User: The target is a DUF4352 domain-containing protein from Actinomycetota: MFTRTSHKVTAALTATLLALALSACGGGTEADTTTAAEGEALVNAVEEEAQAKGAFDTAVVTPDKNSFTVTSPAKFTPGKFAAGQLPGQINQRFNITVSNGSAADLDLATLIIKGTTTAGACVDIFDGDAKMDGAPQTPLAAGASISFAWGISCPGAPGDELTVVLTNNAVNVVEATGKLA

The starting minibinder is: NDDFFSGYSEEERRFLRNAMRAFVRAWEYANGGPMTPEEKREFREEYLPKLEAMAERLREQEAARAQ

Predicted complex (target, then binder):
């Protein structure tokens, strides 16, 4: 079933394993140009990008009455047992607040932050001691709110432009630009 | 999944859980979405021994530096 593309996936995961084992050293091998072949046939098309707007520290309300807030980037020092950070990069922390204003459970399991600087794409940091455990895996009940942390490791220097896109269920819900702290 | 790392110290488990999440994230990035339950099982069988080997090597390196 998954063997159709397993060769490329296996190679990419193997490189990631080696990079994590050498996290005290440099050398990321991330796929860089996921958007390069994306094409640009959006000239006359209505895009979901019109849903994703906002600024840091500002709630963005989606048509289904859910609310998403991403705090401004803050410098973060990963703990002793953190994983994912890359040597020579600048680590950033966000808090994400989600309020479910709909009448149904809200699935947040696919929620992700993607950060990009002028020097390239950021990668996620996982640090359980700082409650950086990825997206919540339990659906958010109607009328409820949740807050959680998210960490990223970014190439560049303090003051460089950072663009953050928060995506949930394959929809960009927040798109904010600020500066690496 | 719950106690994959039950034979390790609490400090080793903290690293291993974080590292596992980083590998899962790398997989999701390469494959465009979350793993199915079957993909999780196959991923665990293939990569868990590799993660454990990394934790053991880090433990050995830390012990050597703490001398």
């Amino acid at each position: 079933m998954f063997t159709r593309t397993s060769h490329k996936v296996t190679a990419a995961l193997t490189a990631t394993l080696l990079a994590l084992a050498l996290s005290a050293c440099g050398g990321g091998t991330e796929a860089d140009t996921t958007t390069a072949a994306e094409g640009e046939a959006l000239v006359n098309a209505v895009e979901e990008e019109a849903q994703a707007k906002g600024a840091f520290d500002t709630a963005v309300v989606t048509p289904d009455k859910n609310s998403f807030t991403v705090t401004s980037p803050a410098k973060f020092t990963p703990g002793k047992f953190a994983a994912g950070q890359l040597p020579g990069q600048i680590n950033q922390r966000f808090n994400i607040t989600v309020s479910n204003g709909s009448a149904a459970d809200l699935d947040l399991a696919t929620l992700i932050i993607k950060g990009t600087t002028t020097a390239g794409a950021c990668v996620d940091i996982f640090d359980g001691d700082a409650k950086m455990d990825g997206a919540p895996q339990t659906p958010l009940a109607a009328g409820a709110s949740i807050s959680f942390a998210w960490g990223i490791s970014c190439p560049g220097a303090p003051g460089d432009e950072l663009t953050v896109v928060l995506t949930n269920n394959a929809v960009n819900v927040v798109e904010a630009t600020g500066k690496l702290a | 999944n719950d106690d994959f790392f039950s034979g390790y110290s609490e400090e080793e488990r903290r690293f291993l859980r974080n590292a596992m999440r980083a590998f899962v994230r790398a997989w999701e990035y390469a494959n465009g979405g979350p793993m199915t339950p079957e993909e999780k099982r196959e991923f665990r069988e293939e990569y868990l021994p590799k993660l454990e080997a990394m934790a053991e090597r880090l433990r050995e390196q830390e012990a050597a530096r703490a001398q």

Expert: All structures and outcomes here come from computational predictions of the binding interface, not from measurements.

User: The first round puts leucine in place of the binder's Phe15, which rests on the target's Phe81, and serine in place of Asn31, which grazes the target's Thr5 and Val9. What happens?

Expert: Predicted affinity is lower, so the starting design remains the parent. No reliable pose emerges. Losing an aromatic partner for Phe81 may matter, but the two substitutions cannot be separated.

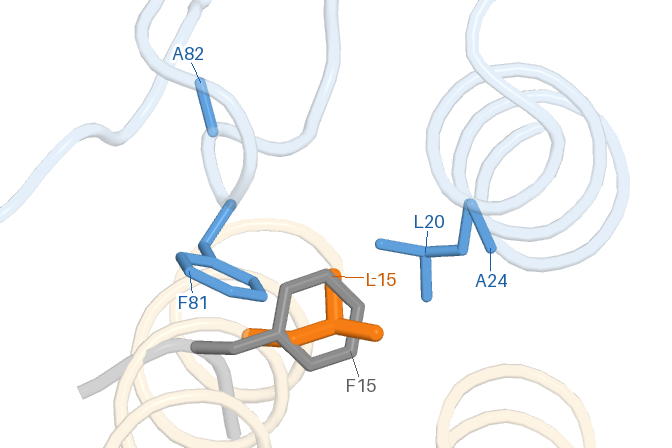
Leucine (new, orange) replaces Phe15 (old, gray) near the target's Leu20, Ala24, Phe81 and Ala82 (blue). The close-ups each come from a single predicted structure, whose polar contacts are dashed; the text follows the consensus of the predictions, so the two can differ.

User: What about aspartate in place of Glu42, which has no lasting contact with the target?

Expert: Predicted affinity is essentially unchanged, and the parent stays. Asp42 brushes the target's Phe2, and the binder's Trp27 picks up the target's Thr5. Shortening a peripheral side chain while keeping its charge seems to matter little.

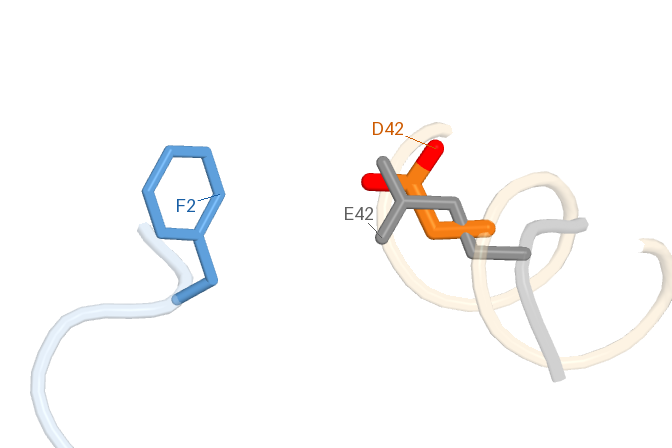
Aspartate replaces Glu42 near the target's Phe2.

User: Next come lysine in place of Glu11, histidine in place of Tyr47 and valine in place of Lys50. The old residues lie against the target's Phe81, Leu13 and Leu17, respectively.

Expert: The variant has lower predicted affinity and is dropped. Its placement is uncertain, so any explanation is tentative: it reverses a charge near the target's Lys80 and shortens two side chains covering leucines.

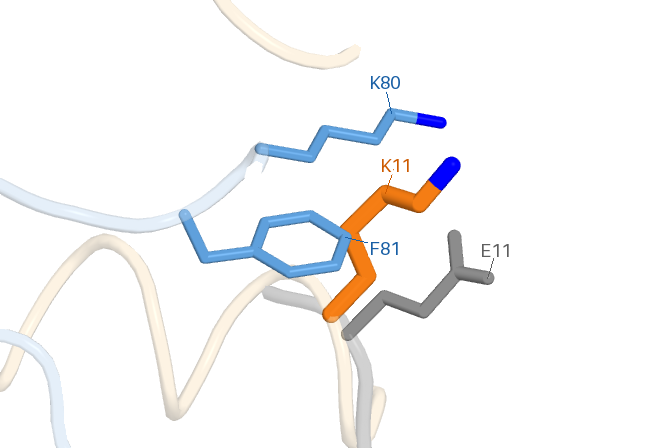
Lysine replaces Glu11, overlaid on the parent's pose by the target's Lys80 and Phe81.

User: And tryptophan in place of Leu58, a second-helix residue with no consistent target contact?

Expert: Predicted affinity is much higher, making this the parent. Trp58 packs against the target's Lys80 and Phe81 and hydrogen-bonds to the Lys80 backbone. The binder shifts, with its Glu11 forming a salt bridge to Lys80 and its Trp27 and Asn31 reaching the target's Arg4. The large indole probably spans a gap leucine cannot, while supplying a hydrogen-bond donor.

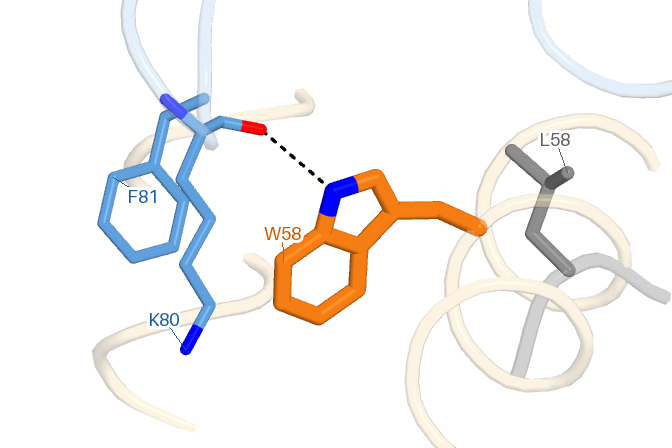
Tryptophan replaces Leu58 beside the target's Lys80 and Phe81.

User: How does isoleucine in place of Ala19 fare? The alanine just skims the target's Ala83.

Expert: It gives lower predicted affinity and is not kept. Ile19 does pack against Ala83, but the pose moves, the contacts with the target's Arg4 disappear, and the binder's Trp58 stops packing on Lys80. The branched side chain may be too bulky here.

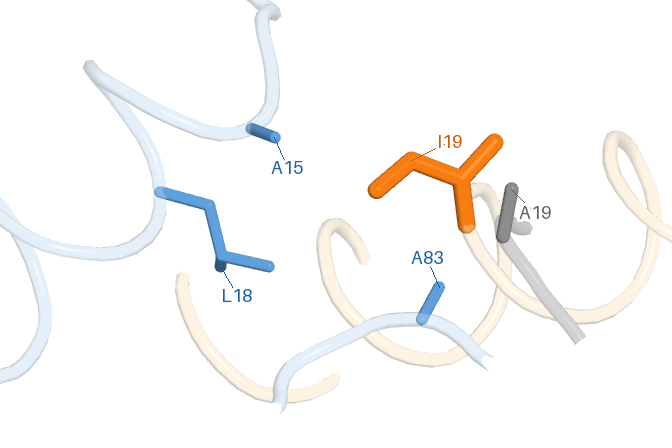
Isoleucine replaces Ala19 near the target's Ala15, Leu18 and Ala83.

User: Now there is lysine in place of Arg21, which lies on the target's Phe126 and Asp133, with valine in place of Pro34, a loop residue barely reaching the target's Arg4 and Thr110.

Expert: With higher predicted affinity, this pair joins Trp58 in the parent. Lys21 keeps the Phe126 contact and forms a salt bridge with Asp133, while Val34 settles against the target's Thr110 and Ile112. The pose shifts, and the binder's Trp27 and Asn31 leave Arg4. Either the charge pairing or the added nonpolar packing could account for the gain.

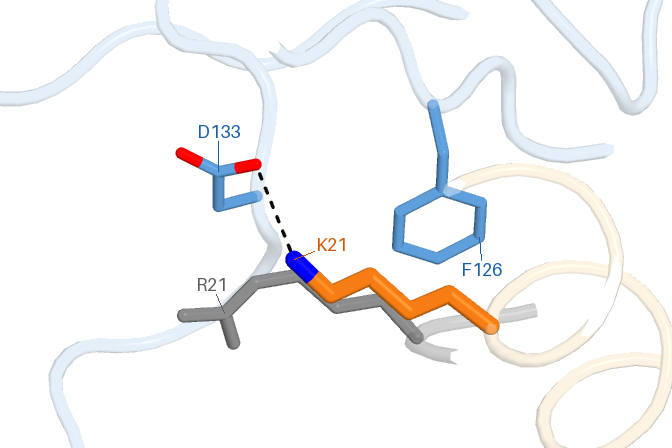
Lysine replaces Arg21 beside the target's Phe126 and Asp133.

User: What about aspartate in place of Glu11 and leucine in place of Asn18? Glu11 contacts the target's Lys80 and Phe81. Asn18 hydrogen-bonds to the target backbone at Phe81 and Gly128, and touches Ala83, Phe126 and Asp127.

Expert: Predicted affinity is far lower, with no dependable pose, and the parent stands. Leucine's side chain cannot make those hydrogen bonds, and the shorter aspartate may struggle to reach Lys80. Either could be responsible.

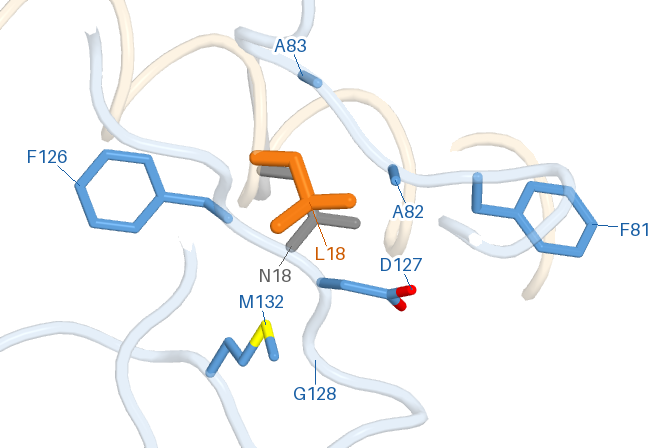
Leucine replaces Asn18, overlaid on the parent's pose among the target's Phe81, Phe126, Asp127 and Gly128.

User: The next round has phenylalanine in place of Arg25, glutamine in place of Asn31 and leucine in place of Glu39. Arg25 forms a salt bridge with the target's Asp124 and packs against Ile112, Phe126 and Trp150. Asn31 has no regular partner, and Glu39 touches the target's His7.

Expert: This set is discarded, as predicted affinity is much lower. The binder sits differently, and none of the new residues holds a stable contact. Removing a polar partner from Asp124 is a plausible cause, though it is not tested alone.

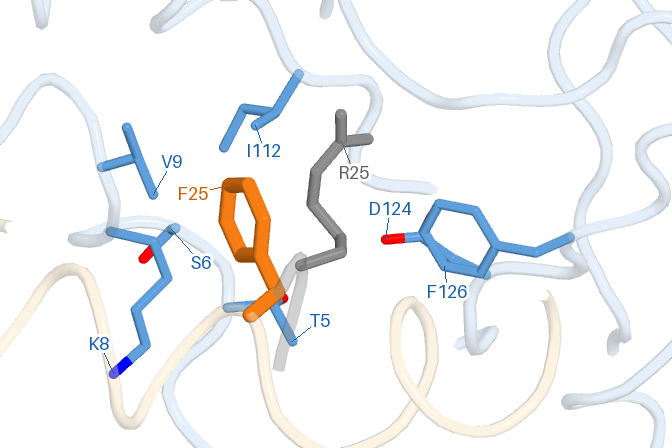
Phenylalanine replaces Arg25, with target residues including Ile112, Asp124 and Phe126.

User: Then take serine in place of Arg25, histidine in place of Tyr29 and alanine in place of Glu46. Arg25 has those same contacts, and Glu46 has none that persist. Tyr29 packs on the target's Ile112 and Lys114 and hydrogen-bonds to Asp124 and the Ile113 backbone.

Expert: Predicted affinity is higher, and all three carry forward. Ser25 hydrogen-bonds to Asp124 and touches Phe126. His29 keeps tyrosine's hydrogen bonds and adds one from its own backbone to Lys114, while Ala46 grazes the target's Thr10 and Leu13.

In the shifted pose, the binder's Phe15 reaches Ala83, and Lys21 and Trp58 hydrogen-bond to the target backbone at Asp133 and Lys80. Smaller polar residues may let the helix sit closer while still satisfying Asp124, but the credit belongs to the group.

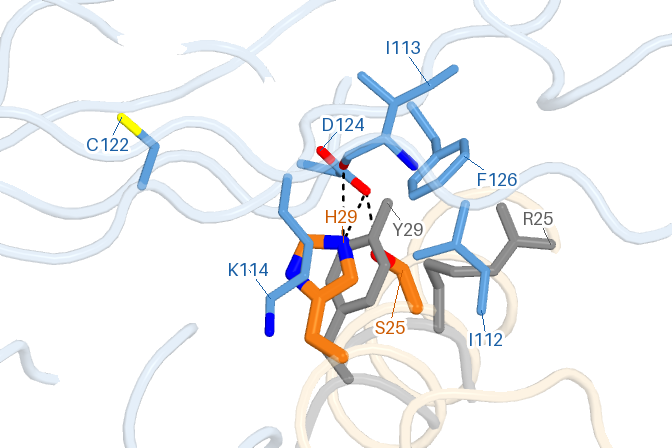
Histidine replaces Tyr29 and serine replaces Arg25 near the target's Ile113, Lys114, Asp124 and Phe126, with the old binder overlaid on the new pose.

User: What does glutamine in place of Arg14 do? The arginine lies on the target's Phe81 and forms a salt bridge with Asp129.

Expert: Predicted affinity is far lower, so Arg14 stays. The variant has no convincing pose. Glutamine is shorter and neutral, which suggests that arginine's charge, its reach across Phe81, or both are important.

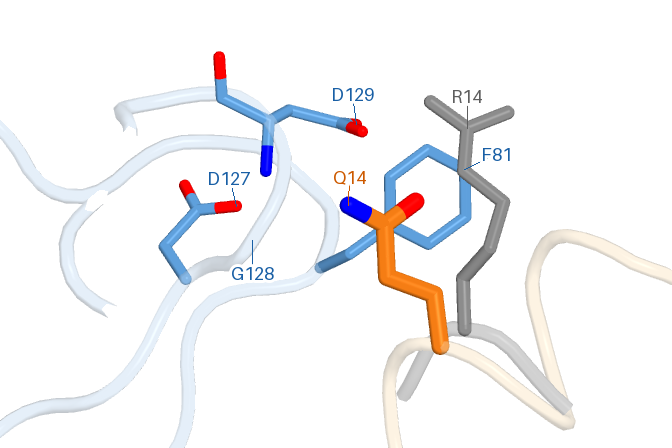
Glutamine replaces Arg14, overlaid on the parent's pose near the target's Phe81 and Asp129.

User: How about valine in place of Glu60 and methionine in place of Glu62? Glu60 has no settled target contact, while Glu62 packs against the target's Lys80 and forms a salt bridge with it.

Expert: The pair leaves predicted affinity much lower and the pose unresolved, so neither is kept. Methionine cannot pair with lysine's charge, and valine is less suited to helices than glutamate, so both may contribute.

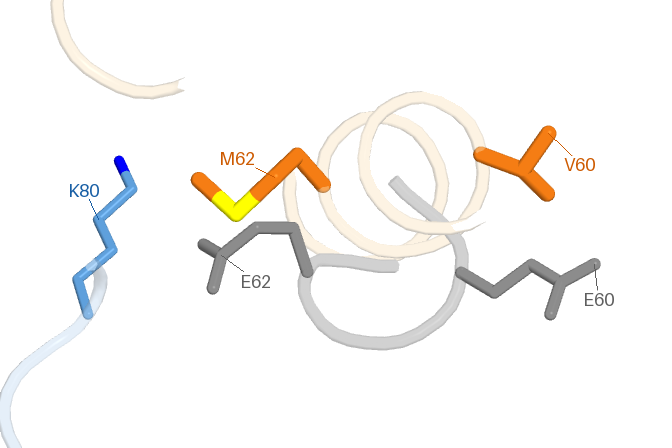
Methionine replaces Glu62 and valine replaces Glu60, overlaid on the parent's pose with the target's Lys80.

User: And methionine in place of Glu62 alone, changing only that partner of Lys80?

Expert: Here predicted affinity is lower, though less severely, and the parent holds. Met62 still touches Lys80, but the salt bridge is gone, as are the backbone hydrogen bonds involving the binder's Lys21 and His29. The charge appears useful, and the comparison implies that Val60 adds to the previous round's loss.

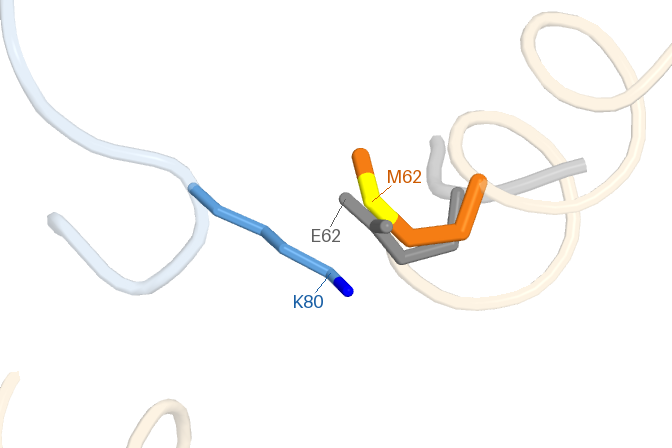
Methionine replaces Glu62 beside the target's Lys80.

User: Next is leucine in place of Phe15, with arginine in place of Phe43. Phe15 covers the target's Phe81 and Ala83, and Phe43 covers its Val9 and Leu13.

Expert: Both phenylalanines stay, because the variant's predicted affinity is lower. Leu15 keeps only Phe81, and Arg43 finds no lasting partner. The pose shifts, costing backbone hydrogen bonds involving the binder's Lys21, His29 and Trp58. A charge probably suits that nonpolar target helix poorly, although Leu15 features in two unfavorable rounds and may share the blame.

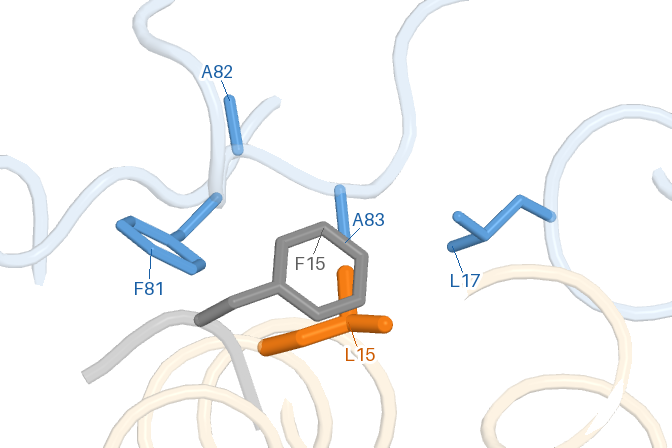
Leucine replaces Phe15 near the target's Leu17, Phe81, Ala82 and Ala83.

User: What about arginine in place of His29, which hydrogen-bonds with the target's Ile113, Lys114 and Asp124?

Expert: Lower predicted affinity leaves histidine in the parent. Arg29 gains a salt bridge to Asp124, touches Ile112 and keeps the Ile113 bond, but loses Lys114. As the pose moves, the binder's Val34 leaves Ile112 and Lys21 loses its backbone bond to Asp133. A compact ring seems to fit this strand better than a long, charged chain.

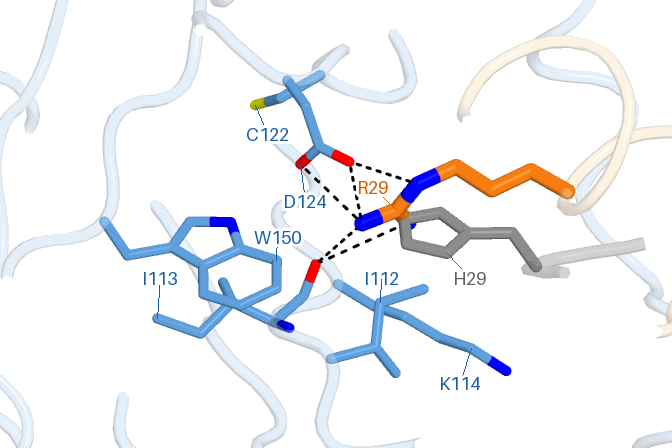
Arginine replaces His29 among the target's Ile112, Ile113, Lys114 and Asp124.

User: Consider histidine in place of Asn18 and lysine in place of Ser25. Asn18 bonds to the target backbone at Phe81 and Gly128, and Ser25 bonds to the target's Asp124.

Expert: Predicted affinity is far lower, no trustworthy pose appears, and the pair is rejected. Histidine may not reproduce asparagine's bonding geometry. Size alone is a doubtful explanation at position 25, since earlier parents accommodate arginine there.

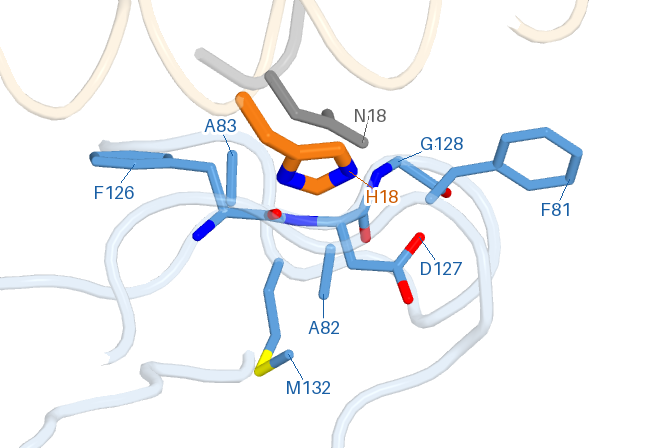
Histidine replaces Asn18, overlaid on the parent's pose among the target's Phe81, Phe126, Asp127 and Gly128.

User: Which design is best overall, and what does this target want?

Expert: The best carries Lys21, Ser25, His29, Val34, Ala46 and Trp58, with a confidently modelled interface and much higher predicted affinity than the start: NDDFFSGYSEEERRFLRNAMKAFVSAWEHANGGVMTPEEKREFREAYLPKLEAMAERWREQEAARAQ

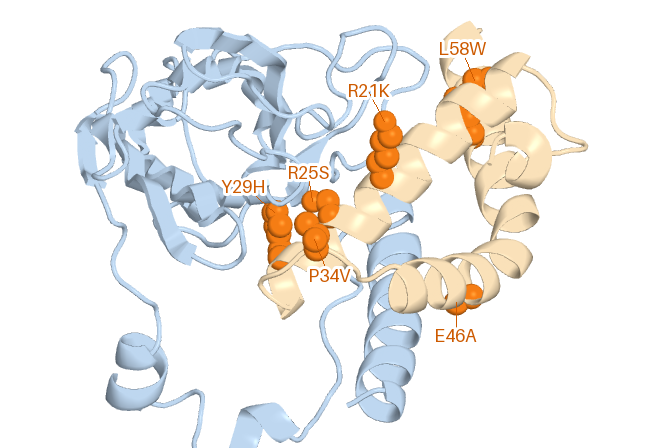
The final complex shows the target in pale blue, the binder in pale orange and the changed side chains as orange spheres.

The predictions favor surrounding the target's Lys80 and Phe81 with aromatic and acidic binder residues: Trp58, Phe15, Glu11 and Glu62. Single substitutions give the clearest support for Trp58, Glu62, a small residue at 19, histidine over arginine at 29, and Arg14 facing the target's Asp129.

Evidence from combined substitutions favors Asn18 for bonding to the target backbone, Lys21 opposite Asp133, a hydrogen-bond donor such as serine at 25 opposite Asp124, and nonpolar Val34 on Ile112. The binder's Phe23, Phe43 and Tyr47 cover the target's leucine-rich helix.

The predictions argue against neutralizing the charges at 14 or 62, adding bulk at 19, or accepting one new contact at the cost of the surrounding ones.